The target is a NUDIX domain-containing protein from Actinomycetes, possibly one domain of it: MYELKTVPDAGQVWCVGAVIIDARRRAFLQRRGPNRSLFPGCWDIVAGHVESGETLHEALAREILEETGWTLERVVRDLGLVIWTGNDGVQRHEVSFVVAVGGDLTDPKLEWDKHTEYAWFDRAELSQILQNRPPFDEMIHDTVSRALGQ

The starting design is an 83-residue minibinder: GKVEFDDLNPQERDALRELDRKHGDEPGLYENALAVAAEVAAAKTKRKRMAIVKRVKRKIEGKPYFKLFHKFVILADDRQNPR

The two are predicted to dock like this:
């Protein structure tokens, strides 16, 4: 498991991802808006860059709060590292986690300037996020599939 | 610092060209768009960048150039943190 209470190496660009799972074993996904520079219109997890001086835990908690209005209550499981390079040529180290959150799960306070919709997906529904937009939709599908288990 | 056209990435440049082509008769619009990009680039945290985005959105809401200006602002924010 990646060290949650440490500041990651400043020589690399780090991101965190949060797969939020409810009591019915559904994953929370949000759809990137059409004006986004990267992967517009793709389904995504809660995620973002680790800011200077943040631990991974601090970044995770901050992104969850900023993107949903929910609070991070527990990190349940480490989903591992994915290294990807954006259209800006910048290589990113993204570590994702299964998390439990507090708040009203029926009323996420999304960043609506950046996203257009949200939904909860169970395992049987997850293939719906595959919209012929590889490699991103496959990366998210794989991450969430591991989060939902088996 | 100042942001000029040549500092923008291709998606930002395309959006700014379209804004200027369609609404370039609006006084100061092109310069205001670049000023917003500069504010976004200077902000040190996502929270500060999103505050700029929301403030600008509120200011331009209802204007004929809203859609294209807002698109440019979102692209400028994404240049800082596309994830």
């Amino acid at each position: 498991m990646y060290e949650l209470k440490t500041v990651p190496d400043a020589g690399q660009v780090w991101c965190v991802g949060a797969v939020i799972i409810d009591a019915r074993r559904r994953a929370f996904l949000q759809r990137r808006g059409p004006n986004r520079s990267l992967f517009p219109g793709c389904w995504d997890i809660v995620a973002g860059h680790v800011e200077s001086g943040e631990t991974l835990h601090e970044a995770l908690a901050r992104e969850i709060l900023e993107e949903t209005g929910w609070t991070l209550e527990r990190v349940v499981r480490d989903l591992g590292l994915v290294i990807w390079t954006g259209n800006d040529g910048v290589q990113r180290h993204e570590v994702s986690f299964v998390v439990a959150v507090g708040g009203d799960l029926t009323d996420p306070k999304l960043e609506w300037d950046k996203h257009t919709e949200y939904a909860w997906f169970d395992r049987a529904e997850l293939s719906q996020i595959l919209q012929n937009r590889p490699p991103f939709d496959e990366m998210i599908h794989d991450t969430v599939s591991r989060a939902l288990g088996q | 610092g100042k942001v000029e056209f040549d500092d923008l990435n291709p998606q930002e440049r395309d959006a700014l060209r379209e804004l200027d082509r369609k609404h370039g008769d609006e006084p100061g619009l092109y310069e205001n768009a670049l000023a917003v990009a500069a504010e976004v680039a200077a902000a040190k945290t996502k929270r500060k960048r999103m505050a700029i985005v929301k403030r600008v959105k509120r200011k331009i809401e209802g204007k004929p150039y809203f859609k294209l200006f807002h698109k440019f602002v979102i692209l400028a924010d994404d240049r800082q943190n596309p994830r």

The site on the target includes a loop running from Asn35 to Leu38, another carrying Asp113 and Lys114, and an acidic helix face with Glu63, Glu66 and Glu67. Strands contribute Cys15, Arg32, Asp44, Ala47, Gly48, His49, Trp84, Arg92 and Glu94. The binder meets this surface mainly with its third and fourth helices and its C-terminal tail.

All structures here are modeled, so every effect on binding is a prediction rather than a measurement. Each design is made from, and compared with, the incumbent, meaning the best design so far. Substitutions are always in the binder.

What does Gln11Asn/Pro82Ala do to the starting design?

Prediction: Binding is expected to be about the same. In helix 1, Gln11 hydrogen-bonds to the backbone of target Ser37, which the shorter Asn only grazes. In the tail, Ala82 gives up proline's packing against target His49 and Arg92 but keeps Leu38 and the backbone hydrogen bonds to Arg32 and Arg36. The lost contacts appear dispensable, and the starting design remains the incumbent.

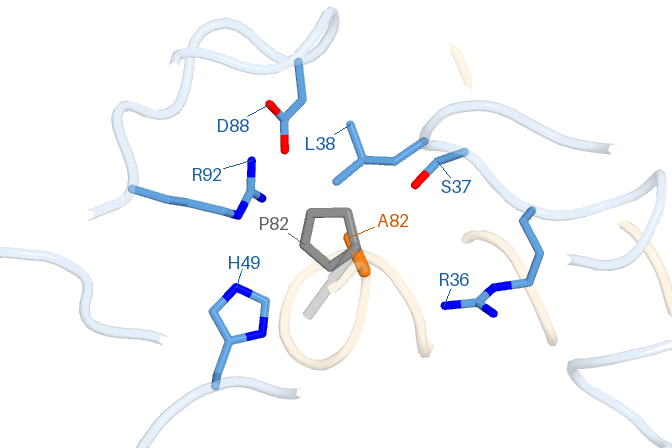
Pro82Ala near target Arg36, Leu38, His49 and Arg92, with the old side chain gray, the new one orange and target residues blue. Dashes in these pictures mark polar contacts in a single prediction; the discussion ignores those that don't recur across predictions.

How does Asp78Asn/Asn81His compare?

Prediction: It is expected to be a much weaker binder, with no reliable bound structure. Asp78, in helix 4, forms salt bridges with target Arg36 and Lys114 and hydrogen-bonds to Ser37, including its backbone. Asn has a similar shape but no charge, which could explain the loss. Asn81, lying against target His49, also changes, so the cause is not isolated.

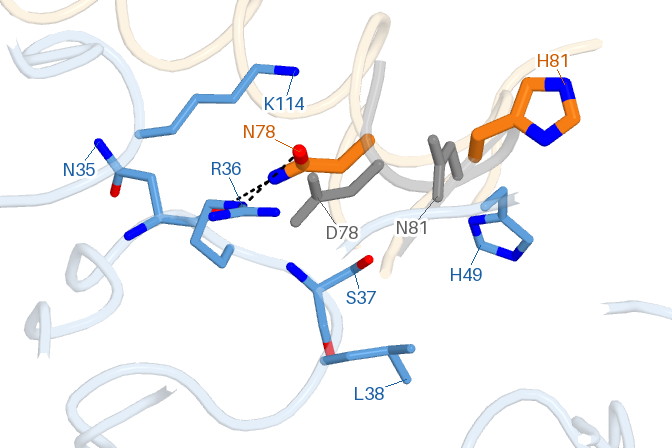
Asp78Asn and Asn81His with target Arg36, Ser37, His49 and Lys114.

What follows from Gln11Glu/Arg47Lys/Asp78Asn?

Prediction: The predicted effect is strongly negative, and the binder cannot be placed with confidence. Glu11 adds charge where Gln meets target Ser37, while Lys47 conservatively replaces a helix 3 arginine that only brushes target Glu66. Asp78Asn is shared with the previous design, which strengthens the suspicion that its carboxylate matters.

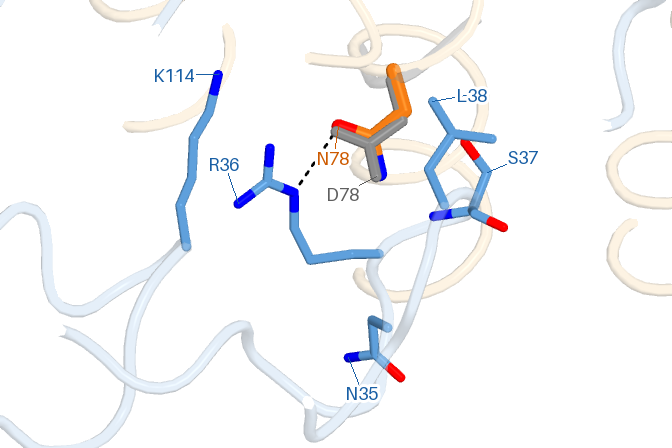
Asp78Asn among target Asn35, Arg36, Ser37 and Lys114.

How does Lys57Tyr/Arg83Glu fare?

Prediction: It is predicted to bind far more weakly, and its placement is uncertain. Tyr cannot form the salt bridge that Lys57, in helix 3, makes with target Asp113. The terminal Arg83 rests in a pocket lined by target Cys15, Ala47, Gly48, His49, Trp84 and Phe136, pairing with Asp44 and Glu94. Glu would plausibly be repelled by those acids, though either substitution could be responsible.

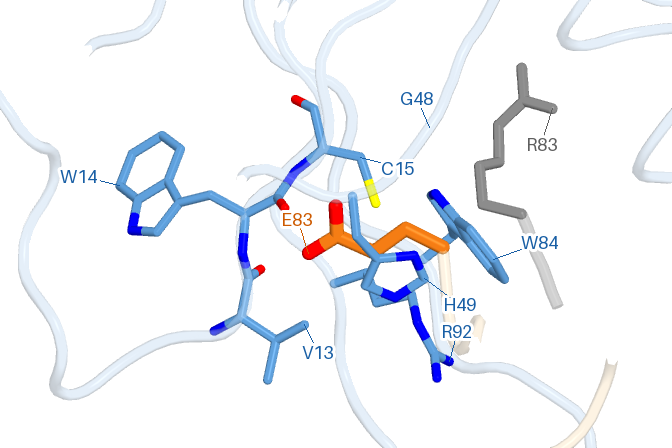
Arg83Glu, laid onto the earlier design's pose, with target Cys15, Gly48, His49 and Trp84.

What is the effect of Gln11Arg/Lys71Glu/Asp78Asn?

Prediction: A much weaker binder is expected, without a trustworthy model of the complex. Arg11 brings bulk and charge to the contact with target Ser37, and Glu71 reverses the charge of a helix 4 residue lying against target Asn35. Neither can be judged separately, because Asp78 again loses the charge that pairs with target Arg36 and Lys114.

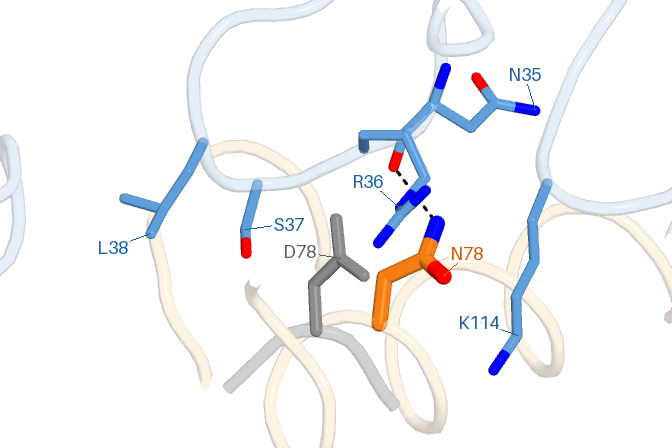
Asp78Asn beside target Arg36, Ser37, Leu38 and Lys114.

What happens with Lys71Gln/Arg83Thr?

Prediction: The predicted effect is large and negative, and no dependable binding mode emerges. Gln71 removes the charge next to target Asn35. The short, branched Thr83 could neither fill arginine's pocket nor pair with target Asp44 and Glu94. With both changed together, it is unclear which loss counts.

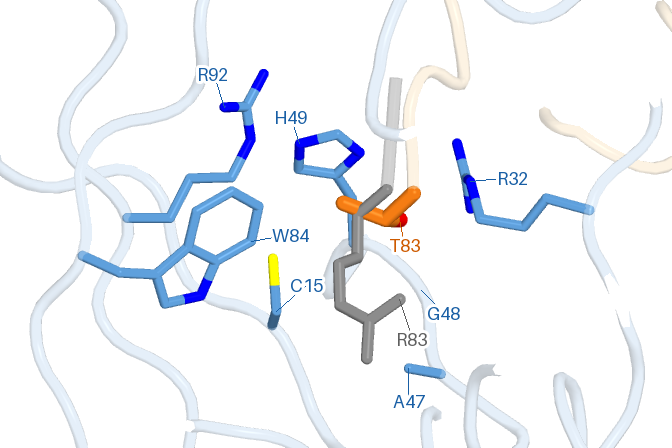
Arg83Thr with target Cys15, Arg32, His49 and Trp84.

Where does Arg47Thr/Asp77Tyr/Asp78Phe stand against the incumbent?

Prediction: It is expected to be a far weaker binder, with an unresolved position on the target. Arg47 has little contact to lose, but both helix 4 aspartates form salt bridges with target Lys114, and Asp78 also holds Arg36 and Ser37. Aromatic rings remove those charges and may crowd this polar patch.

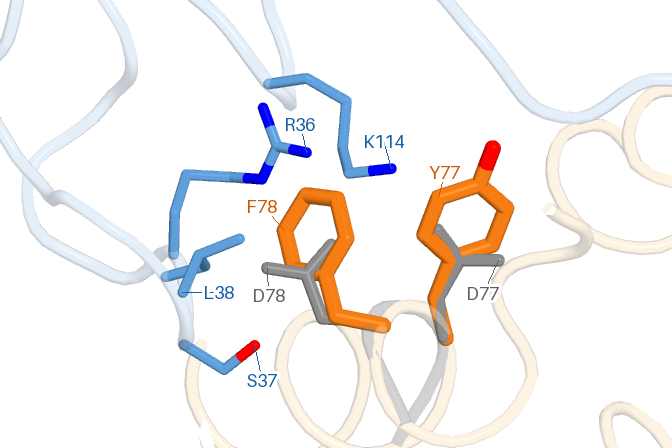
Asp78Phe and Asp77Tyr, laid onto the earlier design's pose, with target Arg36, Ser37 and Lys114.

What does Lys2Glu/His70Met/Asn81Asp change?

Prediction: This design is predicted to bind more weakly. Position 2 makes no lasting contact either way. In helix 4, Met70 loses histidine's hydrogen bond and packing with target Asp113. Asp81 gains a hydrogen bond to target His49 but sits near the like charge of Glu63, and binder Lys46 loses its backbone hydrogen bond to Glu51. The losses may together outweigh the new bond.

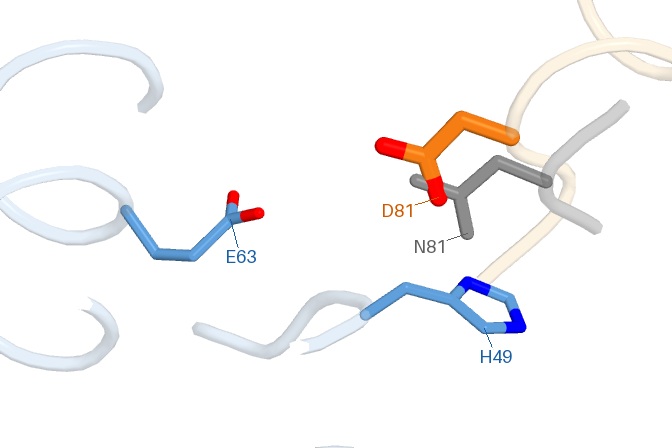
Asn81Asp with target His49 and Glu63.

How does Lys46Arg/Asp78Gln/Pro82Tyr perform?

Prediction: The predicted effect is sharply negative, leaving no credible bound arrangement. Lys46, in helix 3, forms salt bridges with target Glu63, Glu67 and Glu111, and Arg keeps the charge but changes the shape. Tyr82 puts a large ring where proline meets target Leu38 and His49. Gln78 removes the carboxylate once more, which might suffice to explain the result.

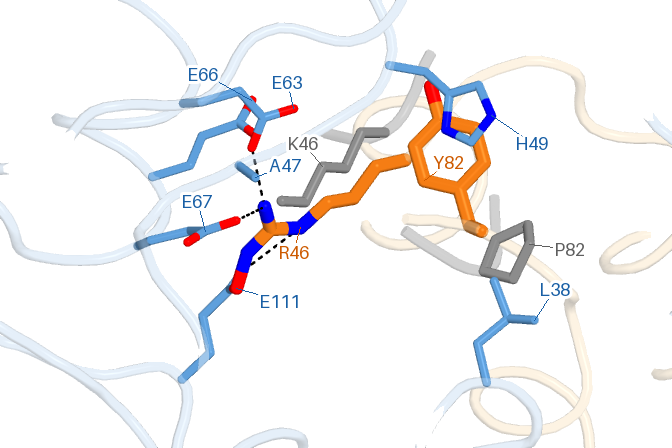
Lys46Arg and Pro82Tyr with target Leu38, His49, Glu63, Glu67 and Glu111.

What comes of Arg47Val/Arg83Asn?

Prediction: Little change in binding is expected, and the incumbent stays. Val47 now rests against target Glu66. Asn83 loses the salt bridges and most of the pocket, touching Gly48, but its backbone hydrogen-bonds to target Arg36 as well as Arg32. These gains may compensate. Arginine is evidently not indispensable at 83, so its absence alone is an incomplete explanation for the Glu and Thr designs.

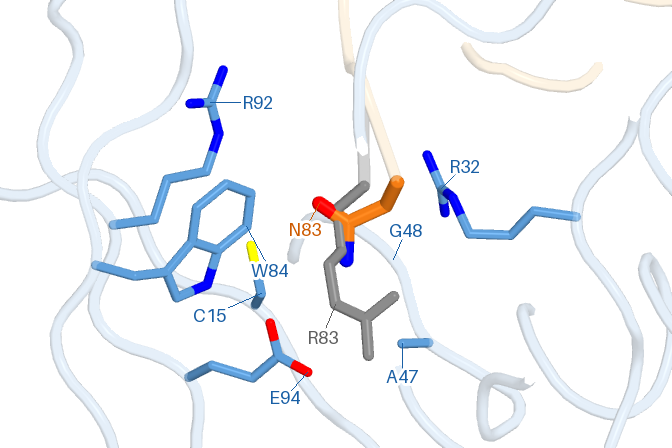
Arg83Asn with target Arg32, Gly48, Trp84 and Glu94.

What should we expect of Lys57Tyr/His70Arg/Asp78Trp?

Prediction: It is predicted to bind much more weakly, and the modeled complex is unreliable. Lys57 and His70 both engage target Asp113, by a salt bridge and a hydrogen bond respectively. Arg70 could in principle pair with that acid, but Trp78 also puts a bulky, neutral ring between target Arg36 and Lys114. The effects cannot be separated.

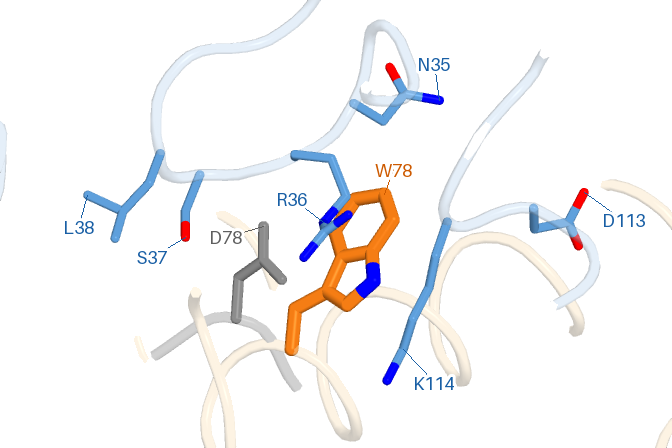
Asp78Trp with target Arg36, Ser37, Asp113 and Lys114.

How does Lys46Tyr/Arg47Gln/Pro82Glu turn out?

Prediction: A far weaker binder is expected, with no well-defined placement. Tyr46 and Gln47 strip positive charge from the part of helix 3 facing the target's glutamates. Since Val is tolerated at 47 in an earlier design, losing the Lys46 salt bridges seems the likelier problem of the two. Glu82, bringing charge next to target Leu38, may also contribute.

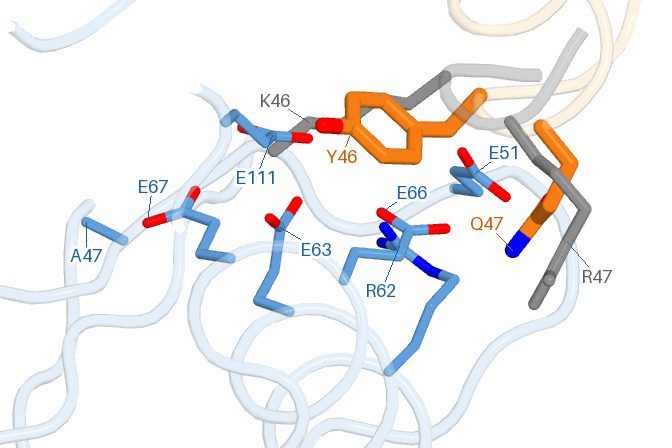
Lys46Tyr and Arg47Gln, laid onto the earlier design's pose, with target Glu63, Glu66, Glu67 and Glu111.

What is the result of Lys54Arg/Asp77Ser?

Prediction: The predicted effect is strongly positive, and this design becomes the incumbent. In helix 3, Arg54 only skims target Asp113, as Lys did. Ser77 replaces a salt bridge to target Lys114 with a hydrogen bond, and binder Ile74 stops touching that lysine. These contacts do not explain so large a gain. A small neutral residue might ease charge crowding beside Asp78, but neither substitution is tested alone.

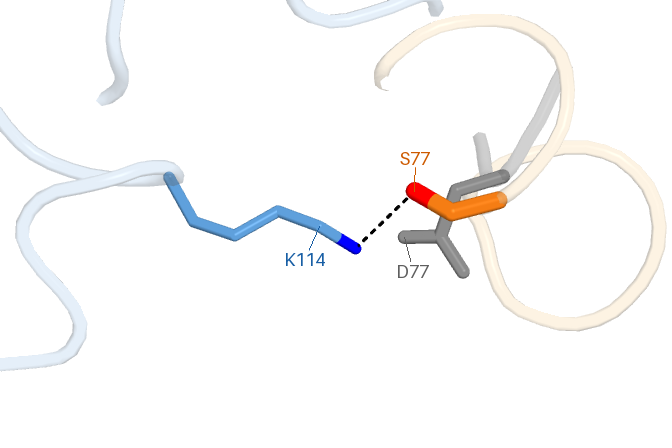
Asp77Ser with target Lys114.

With those substitutions carried forward, what does Lys46Pro/Lys71Tyr/Pro82Gly do?

Prediction: It is expected to be a much weaker binder, with no convincing bound structure. In the incumbent, Lys46 pairs with target Glu66 as well as Glu63, Glu67 and Glu111. Proline removes that charge and may distort helix 3. Tyr71 adds bulk at target Asn35, while Gly82 probably loosens the tail, so there are several possible causes.

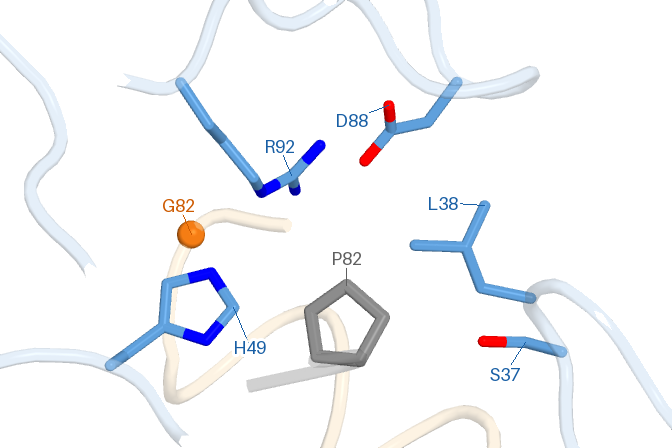
Pro82Gly, laid onto the earlier design's pose, with target Ser37, Leu38, His49 and Arg92.

How does Ala41Glu/Gln80Tyr/Asn81Asp compare?

Prediction: It is predicted to bind more tightly and takes over as the incumbent. Position 41, in helix 2, stays clear of the target, and Tyr80, in helix 4, loses glutamine's faint contact with target His49. Asp81 also leaves His49, and its backbone hydrogen-bonds to target Lys114. That bond may help, but Asn81Asp also appears in an earlier design predicted to be weaker, where it faces His49. Its value may depend on its surroundings.

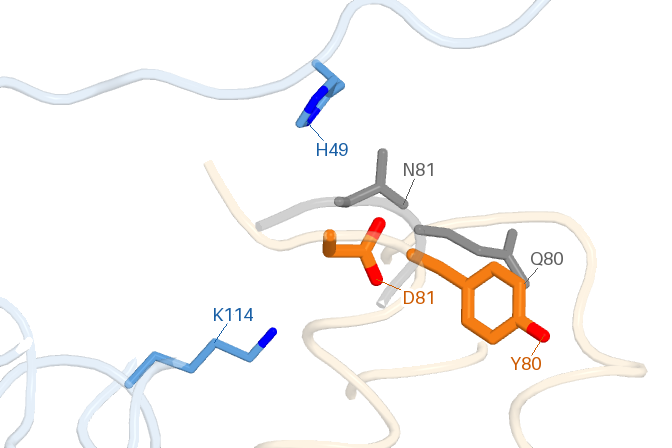
Asn81Asp and Gln80Tyr with target His49 and Lys114.

What does Asp81Ala/Arg83Met do to this incumbent?

Prediction: The predicted effect is heavily negative. Ala81 keeps the backbone hydrogen bond to target Lys114 but has no charge. Met83 occupies the pocket and retains the backbone bond to target Arg32, while losing Phe136 and the salt bridges to Asp44 and Glu94. Binder His70 also loses its hydrogen bond to target Asp113. Either substitution, or their combination, could account for the drop.

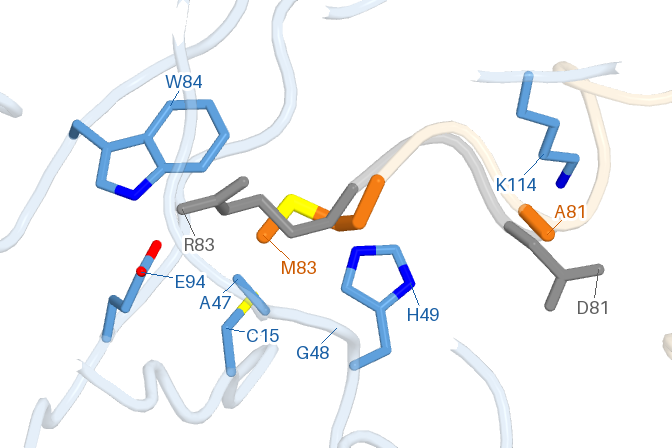
Arg83Met and Asp81Ala with target Cys15, Trp84, Glu94 and Lys114.

And what about Arg54Ile/Arg83Met?

Prediction: Binding is expected to be roughly unchanged, so the incumbent holds. Ile54 loses marginal contacts with target Glu111 and Asp113, and Met83 sits much as in the previous design. Elsewhere, binder Met50 gains contact with target Glu111, while Lys46 and His70 lose hydrogen bonds and Val53 leaves Asp113. Since Met83 is tolerated here, the previous drop may owe more to Asp81Ala, unless Ile54 is compensating.

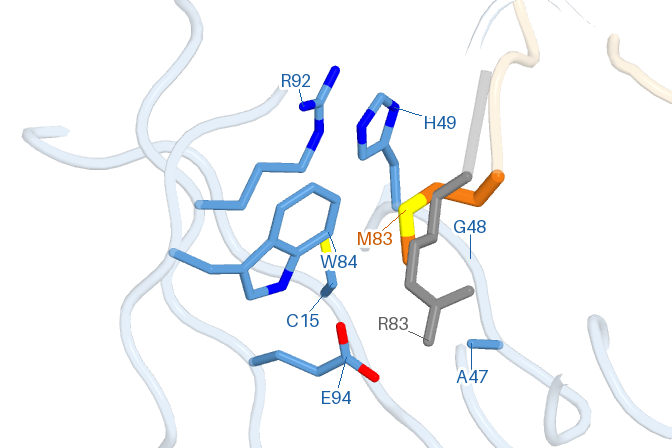
Arg83Met with target Cys15, Ala47, His49, Trp84 and Glu94.

What is the effect of Val3Ile/Leu68Asp?

Prediction: The predicted effect is about neutral, and neither substitution is kept. Position 3, in the N-terminal loop, and position 68, in helix 4, have no persistent target contact before or after. That probably explains why even exchanging a hydrophobic side chain for an acid makes little difference.

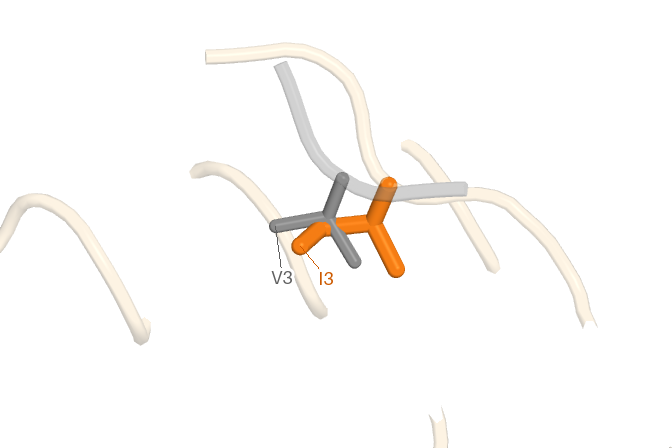
Val3Ile, with no target residue close enough to be drawn.

How does Val53Ala/Asp78Trp/Pro82Gln fare?

Prediction: It is predicted to bind far more weakly, with its position on the target in doubt. Ala53 shortens a helix 3 side chain resting on target Asp113, and Gln82 replaces the ring against Leu38 and His49. Trp78 cannot make aspartate's salt bridges, and the result matches every other design that replaces Asp78.

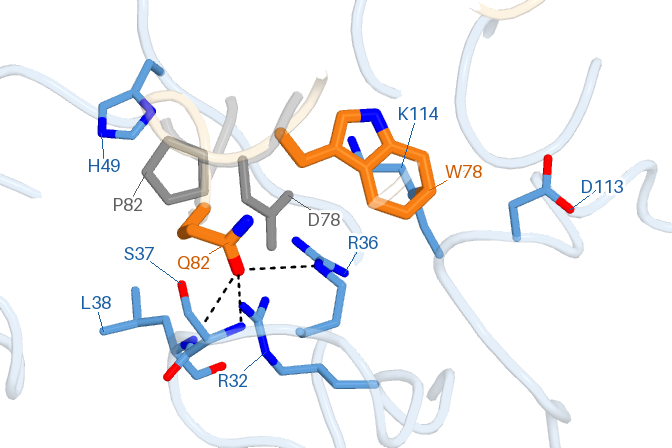
Pro82Gln and Asp78Trp with target Arg36, Ser37, Leu38, His49 and Lys114.

The best design overall carries Ala41Glu/Lys54Arg/Asp77Ser/Gln80Tyr/Asn81Asp. It is expected to be a much stronger binder than the starting design, and its interface is modeled with confidence.

Its sequence is: GKVEFDDLNPQERDALRELDRKHGDEPGLYENALAVAAEVEAAKTKRKRMAIVRRVKRKIEGKPYFKLFHKFVILASDRYDPR

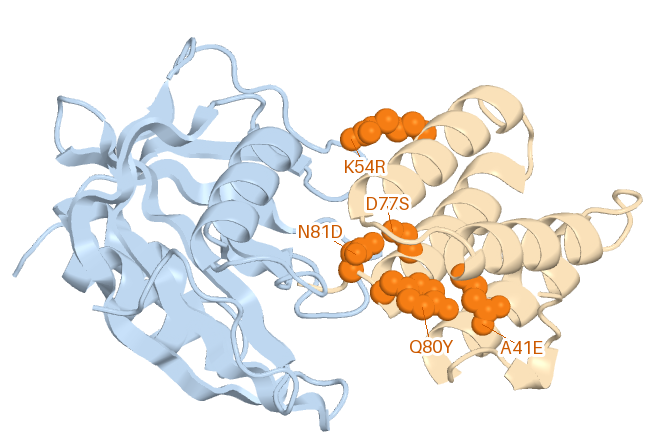
The whole final complex, with the target pale blue, the binder pale orange and side chains that differ from the start as orange spheres.

What does this target want from a binder? The predictions most consistently favor Asp at binder position 78, pairing with target Arg36 and Lys114 and hydrogen-bonding to Ser37. Every design with an amide or aromatic side chain there is predicted to be far weaker, although each has other substitutions too. The predictions also favor keeping Lys46 against the target's glutamates, Lys57 and His70 at target Asp113, and Lys71 at target Asn35, with the same caution about combined changes.

The favored combination includes a small hydrogen-bonding Ser77 and Asp81, both engaging target Lys114, together with Glu41, Arg54 and Tyr80, whose individual contributions are unknown. In the tail, backbone hydrogen bonds to target Arg32 and Arg36 persist across the tolerated variants. Position 82 appears to suit compact Pro or Ala, and position 83 takes Arg, or Asn or Met in some settings.

The predictions argue against removing the charges at 46 and 78. They also counsel caution with Ala at 81, with glycine or larger side chains at 82, and with Glu or Thr at 83.